Reshaping a nanobody against a CdiI C-terminal domain-containing protein

The target, a CdiI C-terminal domain-containing protein from Actinomycetes, is represented by this sequence: MDLIFWTVADYSRSWERALRELEASDNSTSCLISSITDPETANFIFCWPIYREGESVHVQNSIIFLDGLEEEFNPQEPWRYVEARSLVDEDGNQISEWSTTVSEVRRFRESIGGQ

The starting binder is a nanobody of 126 residues: EVQLVESGGGLVQAGDSLRLSCTASGRDISGYAVAWFRQAPGKEREFVSVILPAFGPPDYADSVRGRFSISADSAKNTVYLQMNSLKPEDTAVYYCAVAPAVLFNRGQWGKGNSHWGQGTQVTVSS

Structure prediction before any mutation:
């Protein structure tokens, strides 16, 4: 974990933006950047893809590989790099997933965003 | 200001179970990462378990994985640590702590970003 590139405030603002994106539509995808170093020198970042399906919200753990992108990585819109939800990866292994609700996400966003 | 109160500690025998509670007041814990740490006599404080009440799966130190279970009840502003198959090595003061949720995986606990309870003693006799 590294707070040199992003501070706590930077992560909190990024998460607030990502969760707001999720609340705009009943079927949407967003992404929380969980760990980022300088994108100009890093090969990847860690993230939590978030998939909304009505009132259900599903969260996974993933990596965005920066060297495979056709354009410069935009950390302001990390949801652009998230693949469609799948419970099984390309090798046939189960992808770990946990679930919550839109109500819990809204409560969380309000608790971190109202400052 | 957030205040944390741990409860549920006690003296038990090896193999017993115990459930710890951490109740917060002053703030809603749904915006935090909530963790349990423990400190045995003469040792450094060590991580036990963490949860994001709103989203995340819990995580555990290897020494307790499979035996301990962390959970949250956001309506009661409370986090629980269910401790099964207790061993004498689990004897410690158990502390509840909160930090901003974005620090869940970052290991910055104990630096000005976290708040700690007073602790509850767990003693496991052989």
């Amino acid at each position: 974990m590294d707070l040199i590139f992003w501070t706590v405030a930077d992560y909190s603002r990024s998460w607030e933006r990502a969760l707001r994106e999720l609340e705009a539509s009943d079927n949407s995808t967003s992404c929380l950047i969980s760990s980022i170093t300088d994108p100009e020198t890093a090969n990847f970042i860690f993230c939590w893809p978030i998939y909304r399906e009505g009132e259900s919200v599903h969260v996974q753990n993933s990596i965005i590989f920066l060297d495979g992108l056709e354009e410069e990585f935009n950390p302001q819109e990390p949801w652009r790099y998230v693949e469609a939800r799948s419970l099984v990866d390309e090798d046939g292994n189960q992808i770990s997933e946990w679930s919550t609700t839109v109500s819990e996400v809204r409560r969380f966003r309000e608790s971190i965003g109202g400052q | 200001e957030v205040q944390l109160v741990e409860s549920g500690g006690g003296l038990v025998q090896a193999g017993d179970s115990l459930r710890l509670s951490c109740t917060a007041s002053g703030r809603d814990i749904s915006g935090y990462a909530v963790a349990w740490f423990r400190q045995a006599p003469g040792k450094e404080r060590e991580f036990v378990s963490v949860i994001l009440p709103a989203f995340g799966p819990p995580d555990y130190a290897d020494s307790v994985r499979g035996r301990f279970s962390i959970s949250a009840d956001s309506a009661k502003n409370t986090v629980y640590l269910q401790m099964n198959s207790l061993k004498p090595e689990d004897t410690a003061v158990y502390y509840c702590a909160v930090a901003p949720a974005v620090l869940f995986n970052r290991g910055q606990w104990g630096k000005g970003n976290s708040h700690w309870g007073q602790g509850t003693q767990v003693t496991v006799s052989s």

Numbering runs sequentially along each chain, not by an antibody scheme. Structures and outcomes alike are computed predictions rather than measurements.

The site combines helices carrying the target's Val8, Tyr11, Trp15, Arg107 and Phe108 with strands carrying its Leu32, Trp48 and Trp98. The binder's CDR1 loop lies by target Arg107, CDR2 reaches between the strands and target Phe108, and CDR3 covers the target's N-terminal region and Trp48. Each step makes replacements in the binder and is compared with the baseline, the best design so far.

What does F104R in CDR3 do? It is predicted to be very damaging, and no reliable complex emerges. The binder's Phe104 rests against target Trp48, and a charged arginine is probably a poor partner for that aromatic surface.

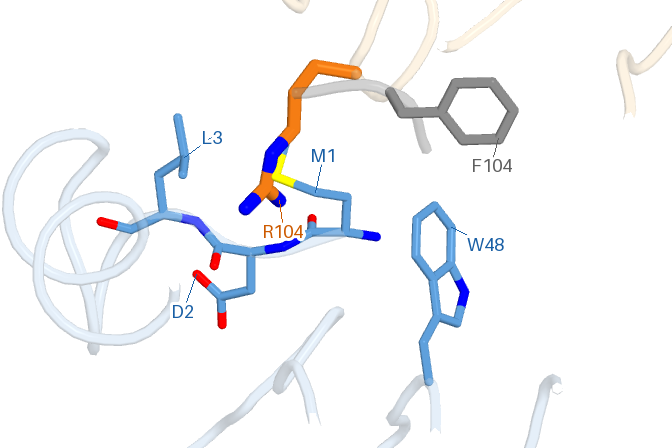
F104R laid onto the earlier pose near target Met1, Leu3 and Trp48, with the old side chain gray, the new one orange and target residues blue. Here and below, any dashes link polar atoms that lie close in one sampled model; the text goes by what most predictions agree on, which may be fewer bonds.

How do A54L, A101I and F104Y fare together? The modelled interaction gets much weaker, with no dependable pose. The binder's Ala54 and Ala101 both touch target Phe108, and Ala54 also makes a backbone hydrogen bond to target Thr100. Larger side chains may crowd this area, while tyrosine adds a hydroxyl near target Trp48, but the effects cannot be separated.

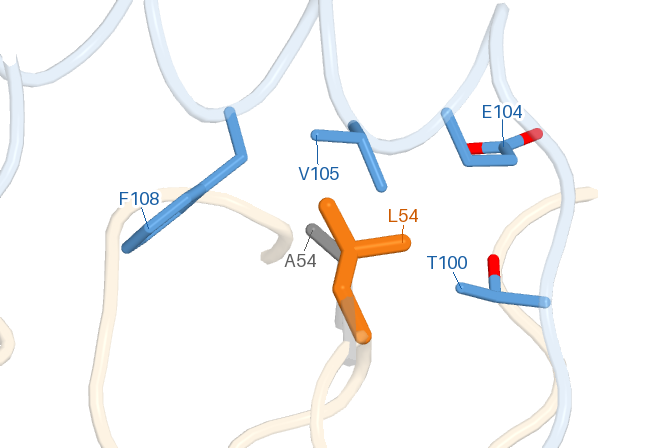
A54L beside target Thr100, Glu104, Val105 and Phe108.

What about S30T, F55R and L103Q, one in each loop? The set is predicted to be very harmful, leaving the binder's placement uncertain. In the baseline, Ser30 touches target Arg107, Phe55 sits among target Leu19, Leu32, Val105 and Phe108, and Leu103 meets target Leu3 and Val8. Putting charged or polar groups into these hydrophobic patches is a plausible cause.

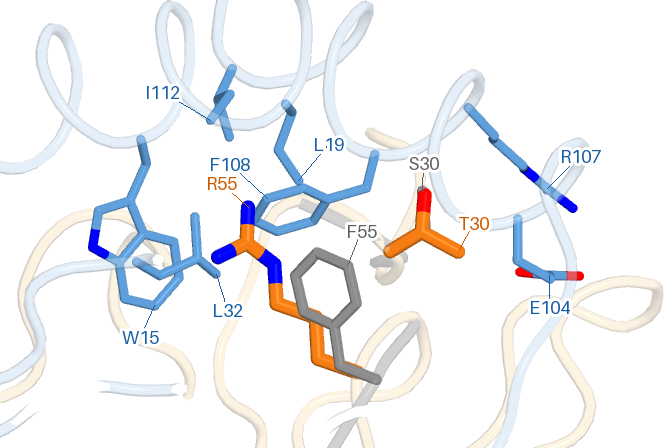
F55R and S30T laid onto the earlier pose, with target Leu19, Leu32, Arg107 and Phe108.

What follows from S30N in CDR1 with L52I in CDR2? The pair is predicted to be advantageous and enters the baseline. Asn30 keeps serine's contact with target Arg107, and its amide hydrogen-bonds to target Glu104 and the backbone of target Phe108. Ile52 adds target Trp15 to leucine's contact with target Trp48. These gains apparently outweigh losing binder Phe55's backbone bond to target Trp98 and binder Pro100's contact with target Val8, though neither replacement can take sole credit.

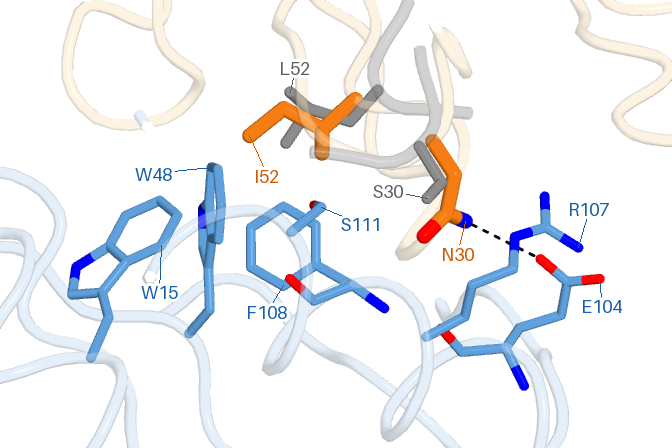
S30N and L52I with target Trp15, Trp48, Glu104, Arg107 and Phe108.

How does the binder respond to D28R, G31K and I52R? The modelled interaction becomes far weaker, and no trustworthy pose remains. Asp28 forms a salt bridge with target Arg107, which an arginine would be expected to repel. Gly31, whose backbone now bonds to target Gln115, gains a long side chain, and position 52 brings a charge to target Trp15 and Trp48. Any of these could contribute.

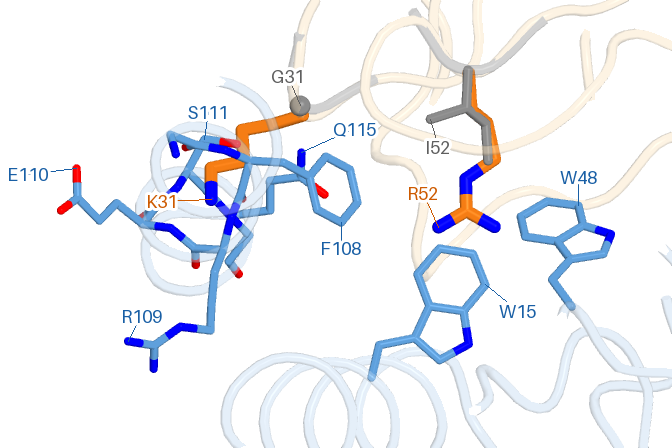
I52R and G31K laid onto the earlier pose, near target Trp15, Trp48, Ser111 and Gln115.

What happens with V102Q in CDR3? It is predicted to be helpful and is carried forward. Like valine, Gln102 lies against target Val8, Tyr11 and Trp15, but it also hydrogen-bonds to target Ser12. Its carbon chain seems to preserve the packing while its amide reaches a polar partner.

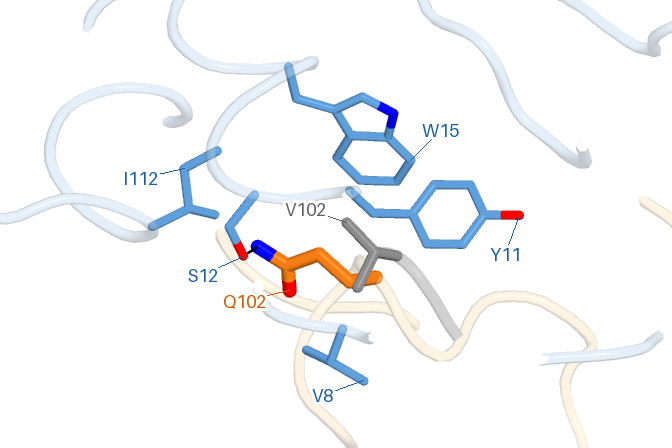
V102Q among target Val8, Tyr11, Ser12 and Trp15.

And R106P, further along CDR3? The modelled interaction gets weaker. In the current baseline, the binder's Arg106 touches target Leu3 and Tyr11 and hydrogen-bonds to the backbone of target Ser34. Proline makes no lasting contact, probably because it lacks the reach. A new backbone bond from binder Gly56 to target Trp98 does not appear to compensate.

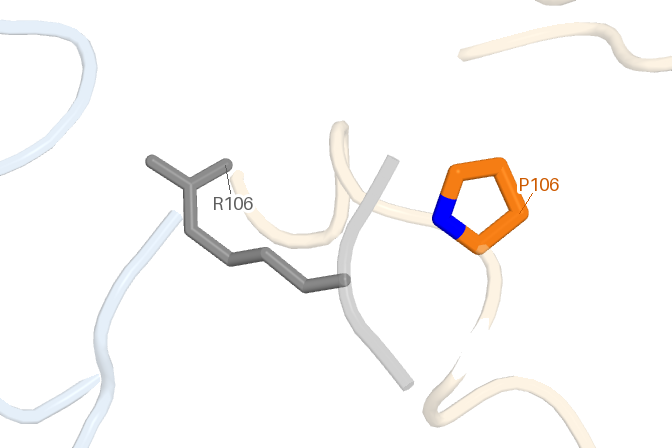
R106P with the old binder laid onto the new pose, and no target residue close enough to be drawn.

What comes of pairing Q102V with F104I? The pair is predicted to be damaging. Val102 retains the hydrophobic contacts but gives up the bond to target Ser12, undoing the earlier gain. Ile104 still touches target Trp48, as phenylalanine does, so its own effect is unclear.

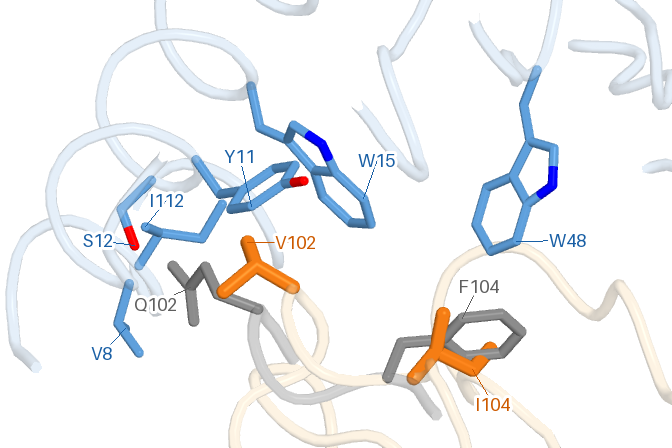
Q102V and F104I with target Val8, Tyr11, Ser12, Trp15 and Trp48.

Where do D28G, P57N and N105Y lead? They are predicted to be highly damaging, with no credible docked arrangement. Glycine cannot form Asp28's salt bridge to target Arg107. Asparagine replaces a rigid proline nestled against target Trp48, Val59 and Trp98, and a bulky tyrosine replaces Asn105, which only grazes target Met1. The first two changes offer the more obvious explanations, but neither is isolated.

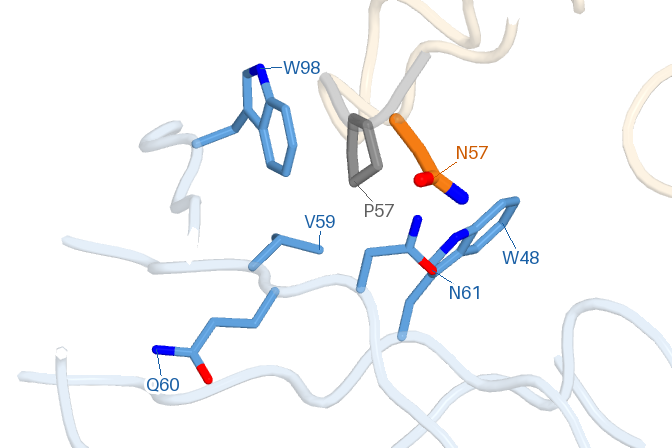
P57N laid onto the earlier pose beside target Trp48, Val59 and Trp98.

What is the effect of F55I and G56V, neighbors in CDR2? The modelled interaction weakens sharply. Ile55 keeps target Phe108 but trades target Leu19 and Leu32 for Val105. Val56 meets target Trp48, whereas glycine only brushes target Trp98. Despite some new packing elsewhere, binder Asn30 loses its hydrogen bonds and binder Ile52 loses target Trp15, which suggests that the loops have shifted.

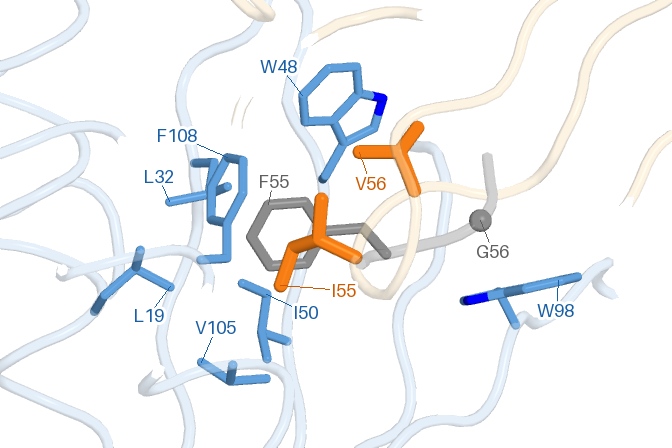
F55I and G56V with target Leu19, Leu32, Trp48, Trp98, Val105 and Phe108.

How about G31D with Q102S? This combination is predicted to be very harmful and yields no settled pose. Gly31 now lies loosely against target Phe108, Ser111 and Ile112, where a charged side chain may fit poorly. Serine is probably too short to reproduce Gln102's mix of packing and hydrogen bonding.

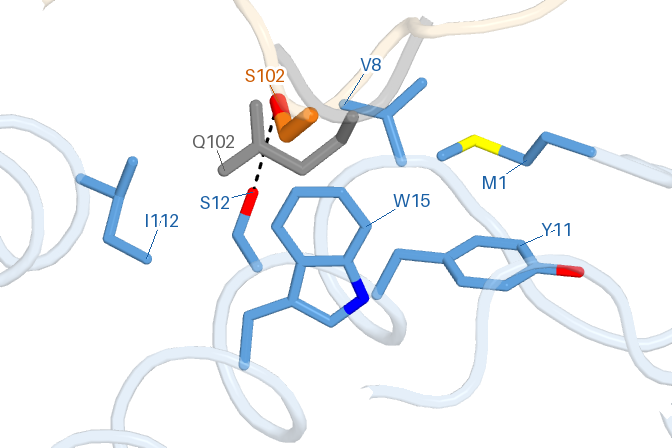
Q102S near target Val8, Tyr11, Ser12 and Trp15.

What do F55I, N105S and R106F do together? The modelled interaction gets stronger, and all three join the baseline. Ile55 leaves target Leu19 and Leu32 and sits against target Trp48 and Phe108. Ser105, replacing a barely engaged asparagine, takes over Arg106's hydrogen bond to the backbone of target Ser34. Phe106 keeps target Tyr11 and exchanges target Leu3 for Ile4. The neighbors seem to divide arginine's polar and packing roles between them. Since F55I also appears in the much weaker design with G56V, either that valine is the problem there or isoleucine depends on its context.

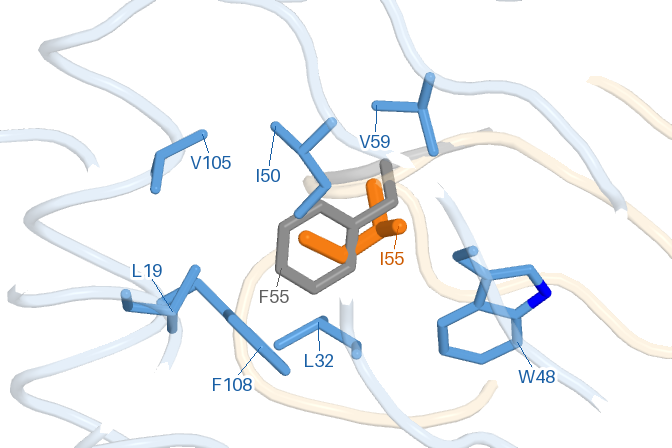
F55I with target Leu19, Leu32, Trp48 and Phe108.

Does D28E in CDR1 change anything? It is predicted to be tolerated, with about the same outcome, so the baseline keeps Asp28. Glutamate retains the charge but only skims target Arg107, and binder Asn30 loses its contact with that arginine too. The salt bridge itself therefore seems dispensable here.

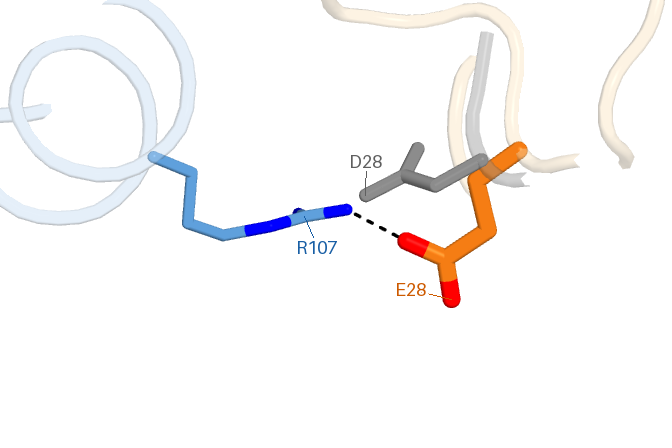
D28E beside target Arg107.

What results from Y32L with Q102L? The pair is predicted to be harmful. Neither tyrosine nor leucine at binder position 32 holds a contact with the target. Leu102 touches target Met1, Ser12 and Trp15, but loses target Val8, Tyr11 and the hydrogen bond. Elsewhere, binder Ser105 loses its bond, Phe106 leaves target Tyr11 and Pro57 leaves target Val59. New contacts from binder Asn30, Pro53 and Leu103 apparently fall short of repaying this.

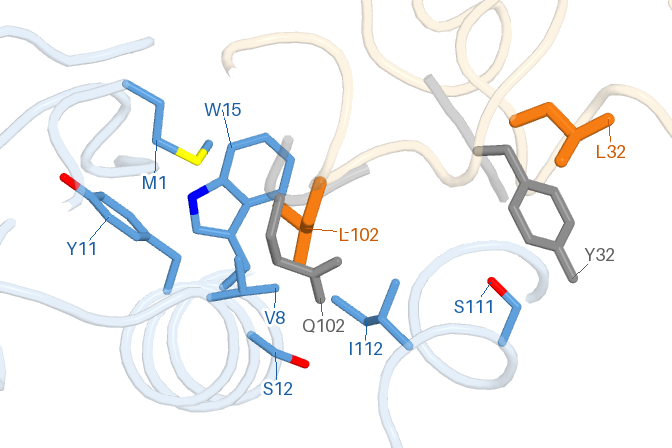
Q102L and Y32L with target Met1, Val8, Tyr11, Ser12 and Trp15.

How does Q102T fare alone? The modelled interaction gets far weaker. Threonine touches target Met1, Ser12 and Trp15 without hydrogen-bonding to Ser12. It loses target Val8 and Tyr11, and binder Phe106 also leaves that tyrosine. Polarity alone seems insufficient at this position, where glutamine's length and amide probably both matter.

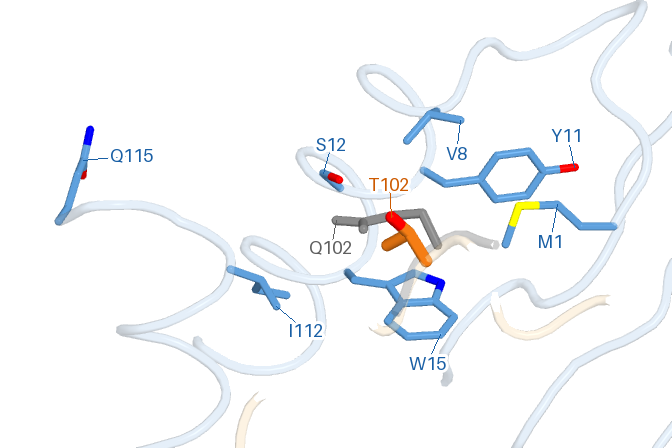
Q102T with target Met1, Val8, Tyr11, Ser12 and Trp15.

What happens with D28Q, A54N and P100S? They are predicted to be strongly damaging, and the complex cannot be placed reliably. Position 28 loses its charge near target Arg107, and position 54 grows beside target Thr100 and Phe108. The binder's Pro100 has no stable contact at this stage, though it may brace CDR3. The cause remains unresolved.

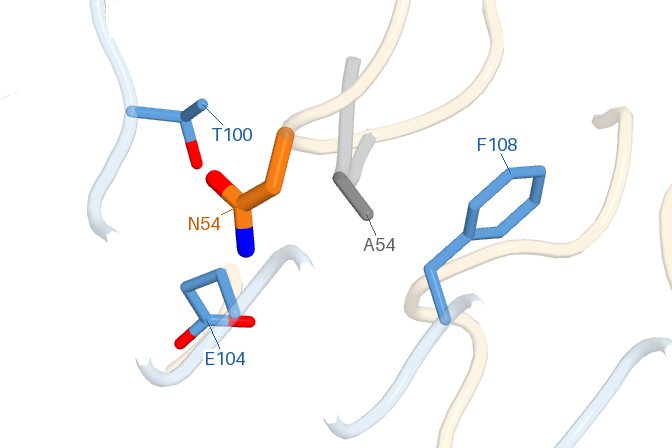
A54N laid onto the earlier pose near target Thr100, Glu104 and Phe108.

What about I52L, A54G and G56N, all in CDR2? The modelled interaction is much weaker, without a convincing pose. Ile52 now touches target Trp15, Trp48 and Phe108, and leucine may fit them differently. Gly54 removes a methyl group from target Phe108, while Asn56 replaces a glycine lightly touching target Trp98. Together they may alter the loop's shape.

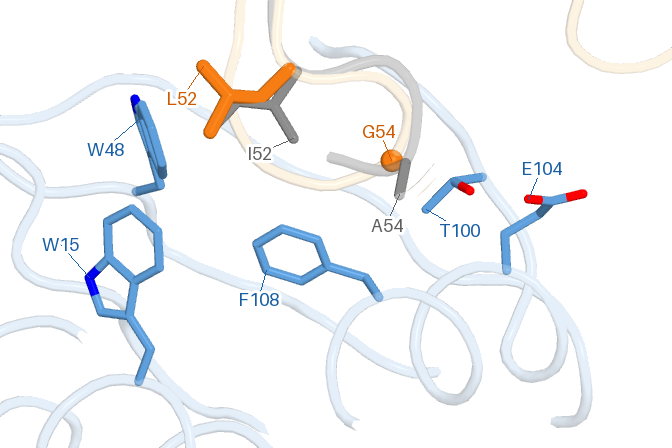
I52L and A54G laid onto the earlier pose, with target Trp15, Trp48, Thr100 and Phe108.

What do N30Y, A54R and F104N bring? The set is predicted to be severely harmful, and the pose is again uncertain. Tyrosine removes the amide that bonds to target Glu104, arginine puts bulk and charge beside target Phe108, and asparagine withdraws a hydrophobic partner from target Trp48. Each is a plausible contributor.

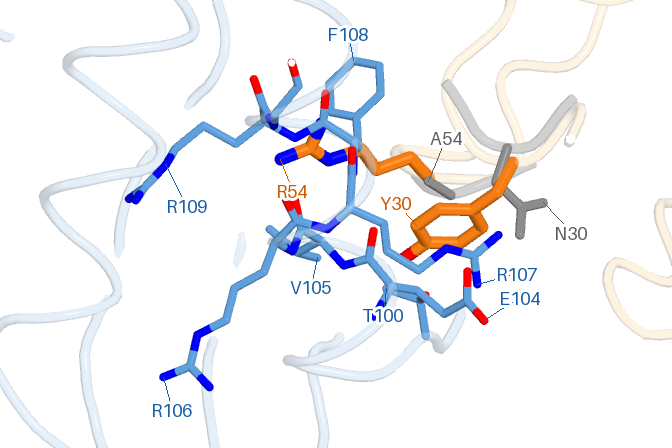
A54R and N30Y laid onto the earlier pose, near target Thr100, Glu104, Arg107 and Phe108.

The best design overall carries S30N, L52I, F55I, V102Q, N105S and R106F. It is predicted to be far better than the starting nanobody, with a confidently modelled interface.

Its sequence is: EVQLVESGGGLVQAGDSLRLSCTASGRDINGYAVAWFRQAPGKEREFVSVIIPAIGPPDYADSVRGRFSISADSAKNTVYLQMNSLKPEDTAVYYCAVAPAQLFSFGQWGKGNSHWGQGTQVTVSS

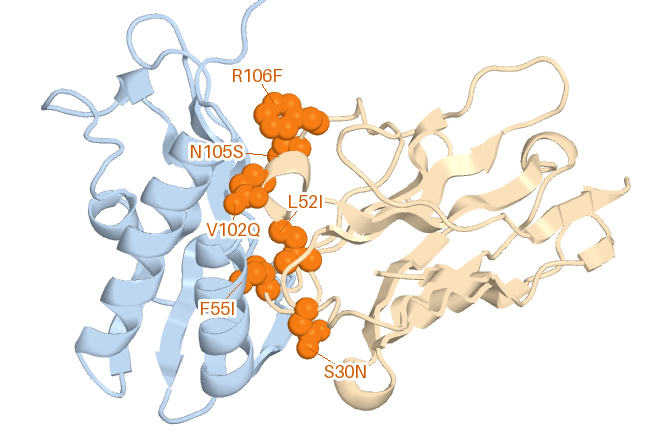
The whole final complex, with the target pale blue, the binder pale orange and side chains that differ from the start shown as orange spheres.

For this target, the predictions favor hydrophobic cover over its Trp15, Trp48, Trp98 and Phe108, supplied by the binder's Ile52, Ala54, Ile55, Pro57, Pro58, Ala101 and Phe104. They also favor well-placed polar groups around that core. The clearest case is binder Gln102, which packs along the helix while bonding to target Ser12. Asn30 facing target Glu104, Ser105 facing the backbone of target Ser34, and Phe106 against target Ile4 and Tyr11 are supported only as parts of combinations. At binder position 28, either acidic residue serves near target Arg107.

The predictions disfavor arginine at binder position 104, proline at 106 and threonine or valine in place of Gln102. More tentatively, because these changes come only in groups, they argue against charges at 31, 52 or 55 and against replacing Ala54 or Gly56.